The target is the secretion system C-terminal sorting domain-containing protein from Sphingobacterium.

Target sequence: MASSFPFSSTTHQYRISSVSKIDPIKDEKIITNVKVFYNPVAEQITMTFKLSKQNNVTIKVMDALGNEVLNLMNGSLEAGIQSLSFEANGKVTTGVYFVRVSSNAETVVKRISVR

Starting binder sequence: SWEEDIKIIKEQAAKALAEFSKEALKAAKEDGSEEAYQEALRQIEVRMRFQKIFLEVLESDDGEDFRFKDPGIFSELN

Modelled complex:
């Protein structure tokens, strides 16, 4: 079953809806190559990603309903490869969570498993 | 196995959404205003959309970035 809800619901690629092929902003991927890990020994969330340009970046951890569980950072980062580690400080329990990395209108989401 | 773990996580997410919806509607009924009722419906609908996207992310290949094309959804979660 198709999961993008456009959804081949269009007559052509460029017309409707929501996850539409007519949203040309895709050419300006600011955030790429996101990898996130939970290190249970260090009790840290570690991550790497690439920024194509200097920009403000917000990183948060969310549950399955999108509720914020942790606010990891909100600040400016230089262009290039980022390597960051954040303390979880016992604020996450065993389970699956989602890390949201945002800059401008671009948001990338990755899952992590906490054990 | 991972497939079995995903099934359990999906069931838990569905239960969480049902409990959120029940509590949101209960709070709106206690308030009694039409505005509170409409806000509860909006919050439930936003979380239904959000959950569908995150279930896709849950099943996705870890090697690819999952991108949101609706940048307003996170502000709607309030």

All structures here are computed rather than measured, so every effect on binding is a prediction.

The first step, p.Asp62Tyr in the binder's long loop, leaves predicted affinity about the same. Aspartate forms a salt bridge with target Arg111 and hydrogen-bonds through its backbone to Lys110, whereas tyrosine finds no lasting partner. Binder Asp5 meanwhile gains contacts with target Val96 and Ser113, which may offset the loss. The starting design remains the current lead.

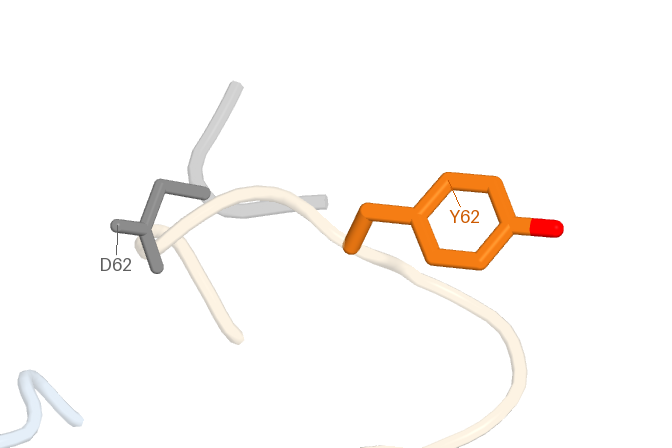
The p.Asp62Tyr site, with the old binder laid onto the new pose, shows the old side chain in gray and the new in orange; target residues, blue in close-ups, are too distant to appear. These views use one predicted model apiece and draw its polar contacts as dashes; the discussion ignores those that don't recur across predictions.

With p.Phe50Val in helix 2, the modelled interaction gets stronger. Phenylalanine rests against target Met62, Leu65 and Gly66, while valine only grazes the latter two. The binder shifts, bringing its Phe54 against target Gly66 and its Val57 against target Lys110. The smaller side chain may let the rest of the helix settle more comfortably. This variant becomes the current lead.

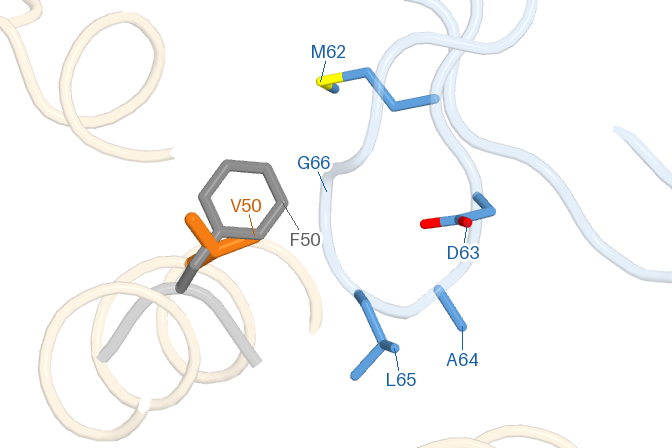
The p.Phe50Val site is shown with target Met62, Asp63, Ala64, Leu65 and Gly66.

In helix 3, p.Phe74Glu is expected to reduce affinity sharply. The phenyl ring lies against target Met62 and Arg100, but the glutamate variant cannot be placed reliably, so its contacts are unknown. A plausible cause is that a carboxylate is costly to bury beside methionine, even with an arginine nearby. Phe74 stays.

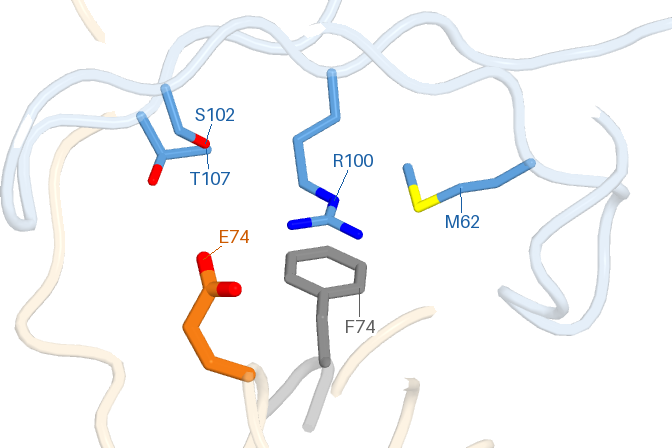
The p.Phe74Glu variant is laid onto the earlier design's pose beside target Met62, Arg100, Ser102 and Thr107.

The loop substitution p.Asp70Phe weakens the modelled interaction. Either residue makes the same main-chain hydrogen bond with target Ala105, and the ring adds no packing of its own. The pose moves, however: despite some new contacts, binder Leu58 leaves target Phe98, and binder Asp65 loses its bonds to the target backbone at Asn33 and Val34. The cost may therefore be indirect, and the change is dropped.

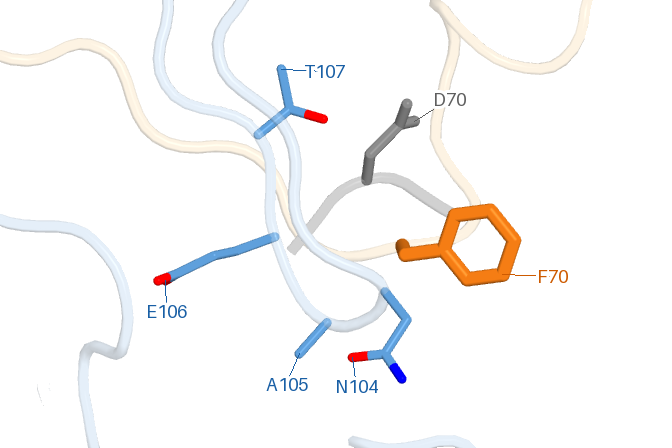
Target Asn104, Ala105, Glu106 and Thr107 appear beside p.Asp70Phe.

Next, p.Val57Asp in helix 2 is expected to hurt binding severely. Valine nestles against target Phe98, Val109 and Lys110; aspartate holds no stable contact. In the shifted pose, binder Phe54 also parts from target Gly66 and Val109. This patch appears to need a nonpolar partner, since a short, charged side chain gives up its water reluctantly. The current lead keeps valine.

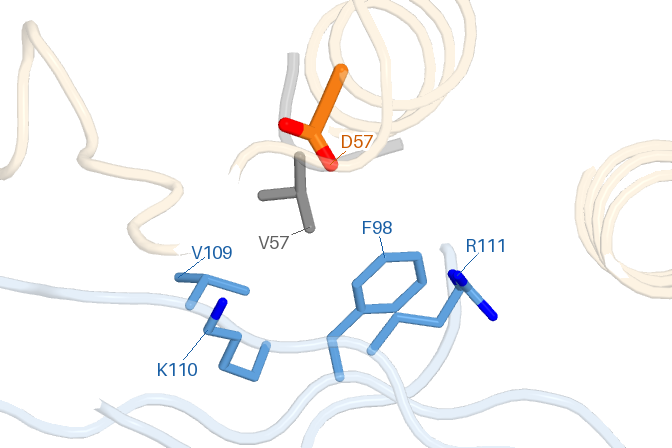
The p.Val57Asp site is drawn with target Phe98, Val109, Lys110 and Arg111.

One residue along, p.Leu58Ile makes little difference to predicted binding. Leucine touches target Phe98 and Arg111, while isoleucine, in an altered pose, keeps only Phe98. The two isomers are similarly hydrophobic, and covering the aromatic ring may be what matters most here. The substitution is not carried forward.

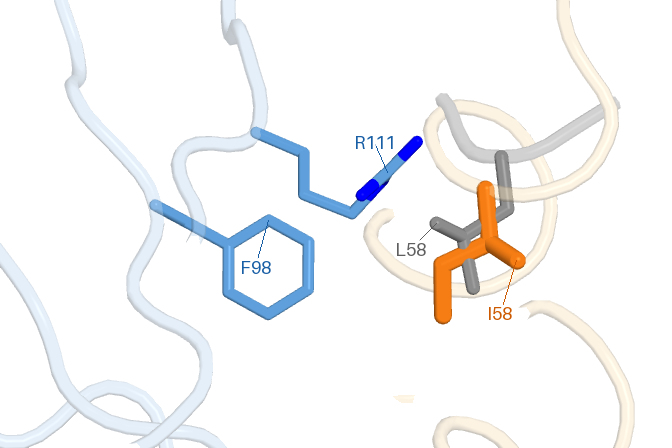
Target Phe98 and Arg111 are shown with p.Leu58Ile.

In helix 1, p.Ile9Phe is expected to enhance affinity. Isoleucine reaches only target Val96, whereas phenylalanine spans Ala64, Val96 and Phe98, suggesting that the broad ring fills this nonpolar surface better. The binder also repositions, and its Asp5 gains packing with target Val96, a salt bridge to Arg111 and a hydrogen bond to Ser113. Phe9 joins Val50 in the current lead.

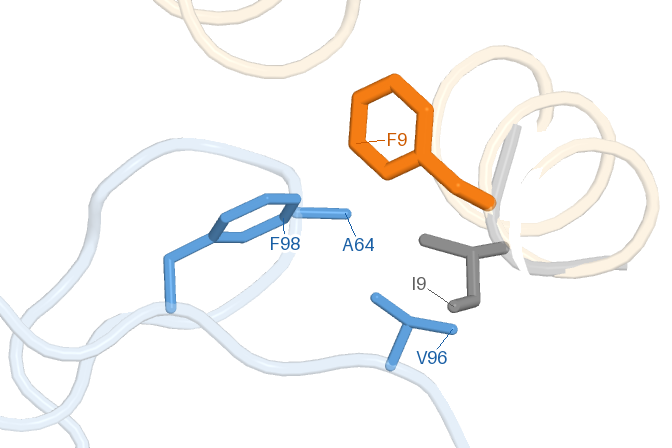
The p.Ile9Phe site, with the old binder laid onto the new pose, is shown with target Ala64, Val96 and Phe98.

The step p.Phe68Val, in the long loop, makes the modelled interaction much stronger. Both residues pair with the backbone of target Thr107 and lie against Thr107 and Val109, so the direct contacts do not explain the size of the gain. Valine's preference for an extended backbone may suit this strand-like pairing. Nearby, binder Pro71 now meets target Thr107, and binder Asp65 gains target Thr32 while losing its salt bridge to Lys110. Val68 is carried forward.

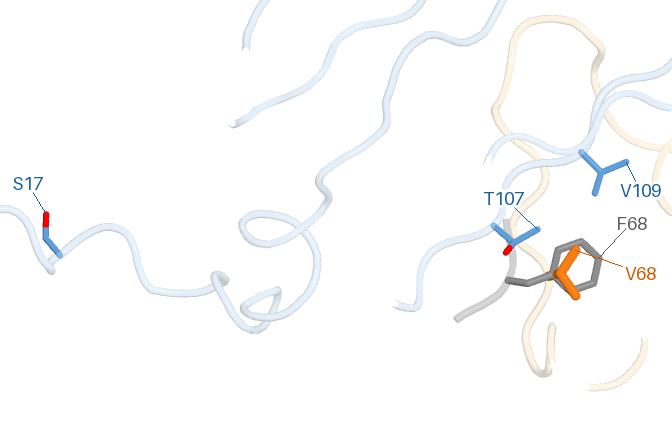
The p.Phe68Val site appears with target Ser17, Thr107 and Val109.

Back in helix 3, p.Phe74Met is expected to hurt binding. Methionine keeps the contact with target Arg100 but misses Met62, and binder Pro71 comes away from target Thr107. Hydrophobicity alone seems insufficient: a flexible chain probably covers this site less well than a flat ring. The current lead is unchanged.

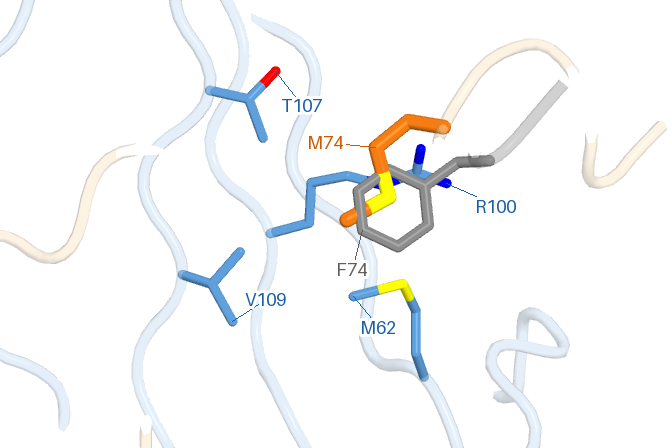
Target Met62, Arg100, Thr107 and Val109 are drawn around p.Phe74Met.

After the loop substitution p.Arg67Tyr, predicted affinity is essentially level. Tyrosine preserves arginine's packing against target Lys29 and Val108 and its hydrogen bond to the Ile31 backbone. It gives up a salt bridge with target Glu106 but also removes a positive charge from beside Lys29, and these effects may cancel. Arg67 is retained.

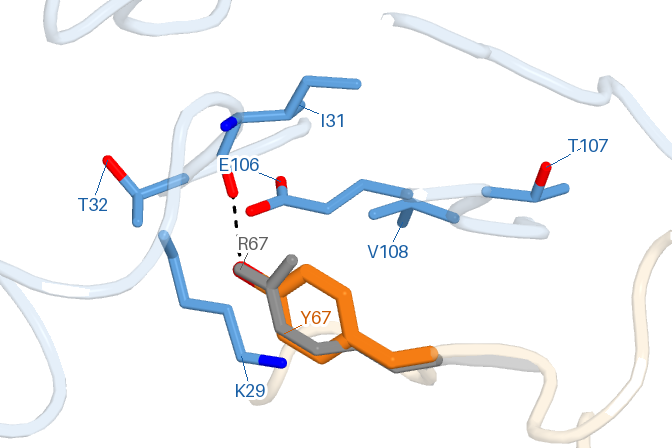
The p.Arg67Tyr site is shown with target Lys29, Ile31, Glu106 and Val108 among its neighbours.

With p.Arg47Leu in helix 2, the modelled interaction gets far weaker. Arginine lies along target Leu65 and hydrogen-bonds to that residue's backbone and to Asn67. Leucine, shorter and without side-chain donors, merely brushes Leu65. Helix 1 of the binder also loses contacts at target Gly95 and Val96. Arginine's reach and polar tip probably anchor this part of the interface, and it stays.

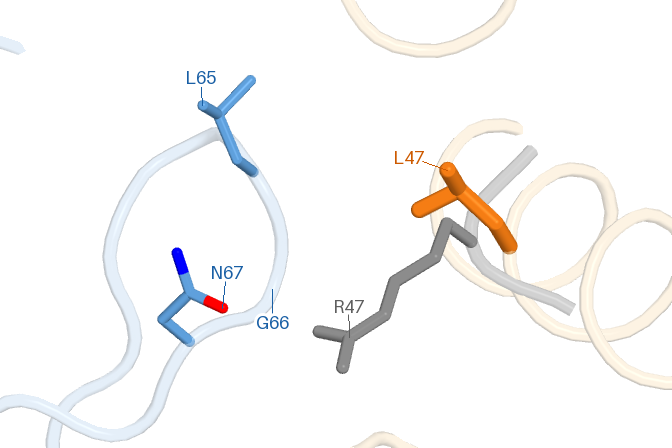
Target Leu65, Gly66 and Asn67 appear beside p.Arg47Leu.

The helix 1 substitution p.Phe9Met is expected to reduce affinity. Methionine still touches target Val96 and Phe98 but not Ala64, and binder Gln51 loses its hydrogen bond to that alanine's backbone. Isoleucine also falls short of Ala64, which suggests that the width of the ring is what distinguishes phenylalanine. Phe9 remains.

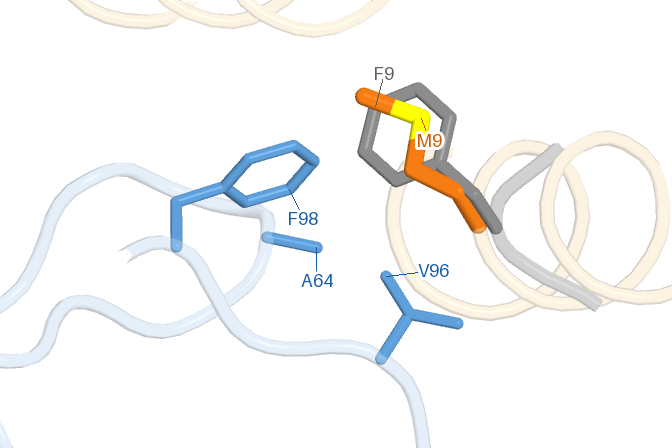
The p.Phe9Met site is drawn with target Ala64, Val96 and Phe98.

In the loop, p.Arg67Asp makes the modelled interaction weaker. Aspartate turns the like-charge pairing with target Lys29 into a salt bridge, but forfeits the packing against Lys29 and Val108, the Ile31 hydrogen bond and the Glu106 salt bridge. Since tyrosine is tolerated without any salt bridge, reach and packing appear to count for more than charge here. The variant is set aside.

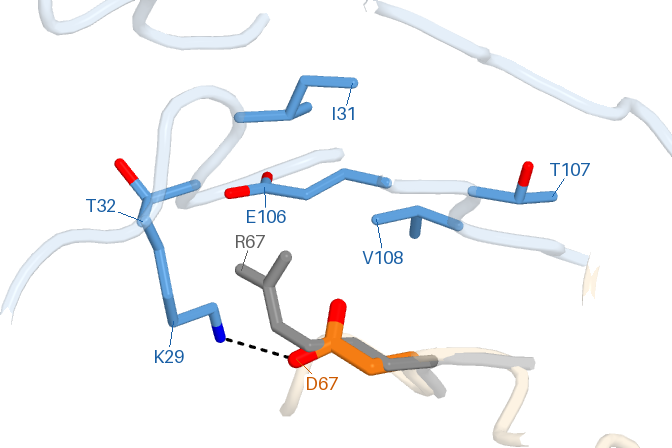
Target residues including Lys29, Ile31, Glu106 and Val108 are shown with p.Arg67Asp.

The step p.Phe74Gln in helix 3 is expected to reduce affinity. Glutamine hydrogen-bonds to the backbone of target Ala105 instead of covering Met62 and Arg100. The binder's tail finds new contacts with those two residues, but its Arg47 loses the bond to target Asn67. A polar link seems a poor exchange for the ring's packing, and phenylalanine is kept.

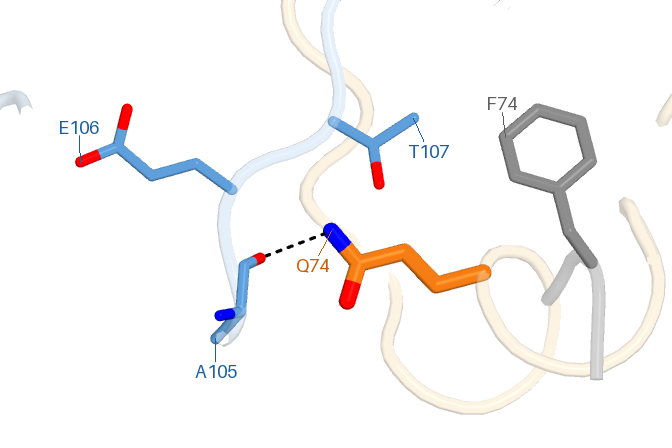
The p.Phe74Gln site, with the old binder laid onto the new pose, appears with target Ala105, Glu106 and Thr107.

When helix 1 carries p.Ala13Thr, the modelled interaction gets weaker. Alanine only skims target Ala64, and threonine makes similarly faint contact with Ala64 and Leu65. Around it, binder Phe9 and Gln12 lose their packing against target Val96, and binder Phe20 leaves target Leu65. The branched side chain, less suited to a helix, may disturb how its neighbours sit. Ala13 stays.

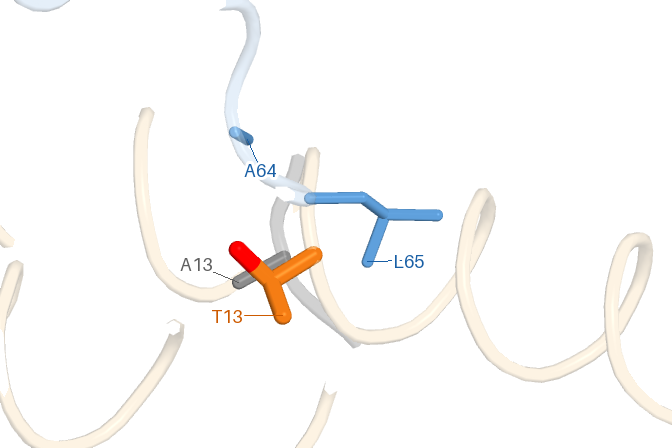
Target Ala64 and Leu65 are drawn beside p.Ala13Thr.

At the start of helix 3, p.Pro71Asp is expected neither to help nor to hurt appreciably. Aspartate touches target Thr107 as proline does and adds a hydrogen bond to it. Such a bond may bring little net benefit when it replaces bonds to water. The current lead keeps proline.

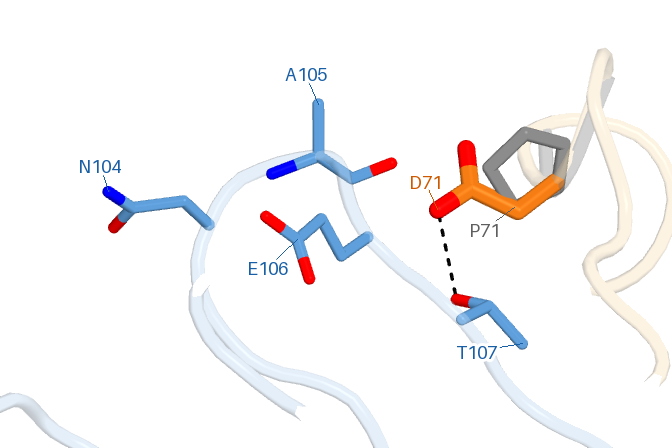
The p.Pro71Asp site is shown with target Asn104, Ala105, Glu106 and Thr107.

The loop substitution p.Asp65Gln is expected to hurt binding. Aspartate fits against target Thr32, Val34 and Val108 and hydrogen-bonds to the backbone of Asn33 and Val34. Glutamine retains Val34 and Val108 and reaches Lys110, but loses Thr32 and Asn33. Binder Asp62 also releases target Lys110 and Arg111. A compact carboxylate probably matches the adjacent backbone amides better, and Asp65 is retained.

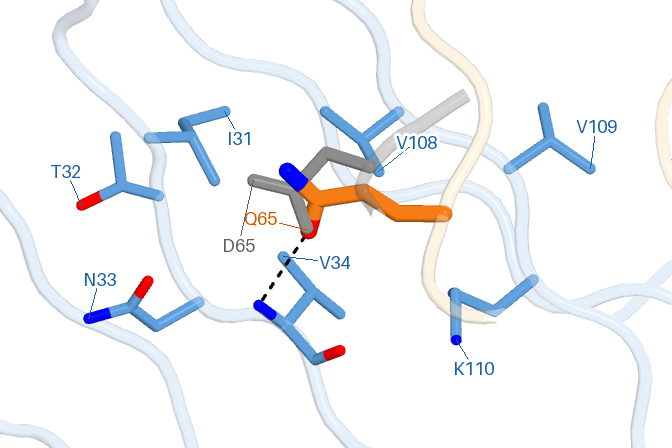
Target residues including Thr32, Asn33, Val34, Val108 and Lys110 appear around p.Asp65Gln.

The best design overall combines p.Ile9Phe, p.Phe50Val and p.Phe68Val. Its interface is modelled with confidence, and its predicted interaction is far stronger than that of the starting binder.

Final binder sequence: SWEEDIKIFKEQAAKALAEFSKEALKAAKEDGSEEAYQEALRQIEVRMRVQKIFLEVLESDDGEDFRVKDPGIFSELN

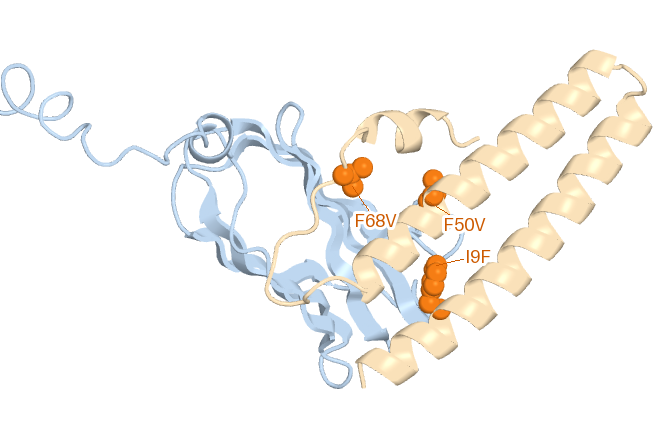
The whole final complex shows the target in pale blue and the binder in pale orange, with side chains that differ from the start as orange spheres.

Against this target, the predictions favor nonpolar cover for the surface formed by its Met62, Ala64, Val96, Phe98 and Val109. On the binder, that means aromatic rings at positions 9 and 74, valine at 57 and either leucine or isoleucine at 58, with Phe54 also in broad contact, though never varied. Size has to suit the site: valine is preferred to phenylalanine at 50 and especially at 68, and alanine to threonine at 13.

Around that core, the models favor well-placed polar groups. Binder Arg47 bonds to target Leu65 and Asn67, binder Asp65 meets the target backbone at Asn33 and Val34, and the binder's main chain at 66 and 68 pairs with target Val109 and Thr107. Binder position 67 suits a long side chain that can both pack and hydrogen-bond, while 62 and 71 tolerate the replacements tried. The predictions argue against phenylalanine at 70 and against trading packing for a salt bridge at 67, and most strongly against putting an acidic residue at 57 or 74 or replacing Arg47 with leucine.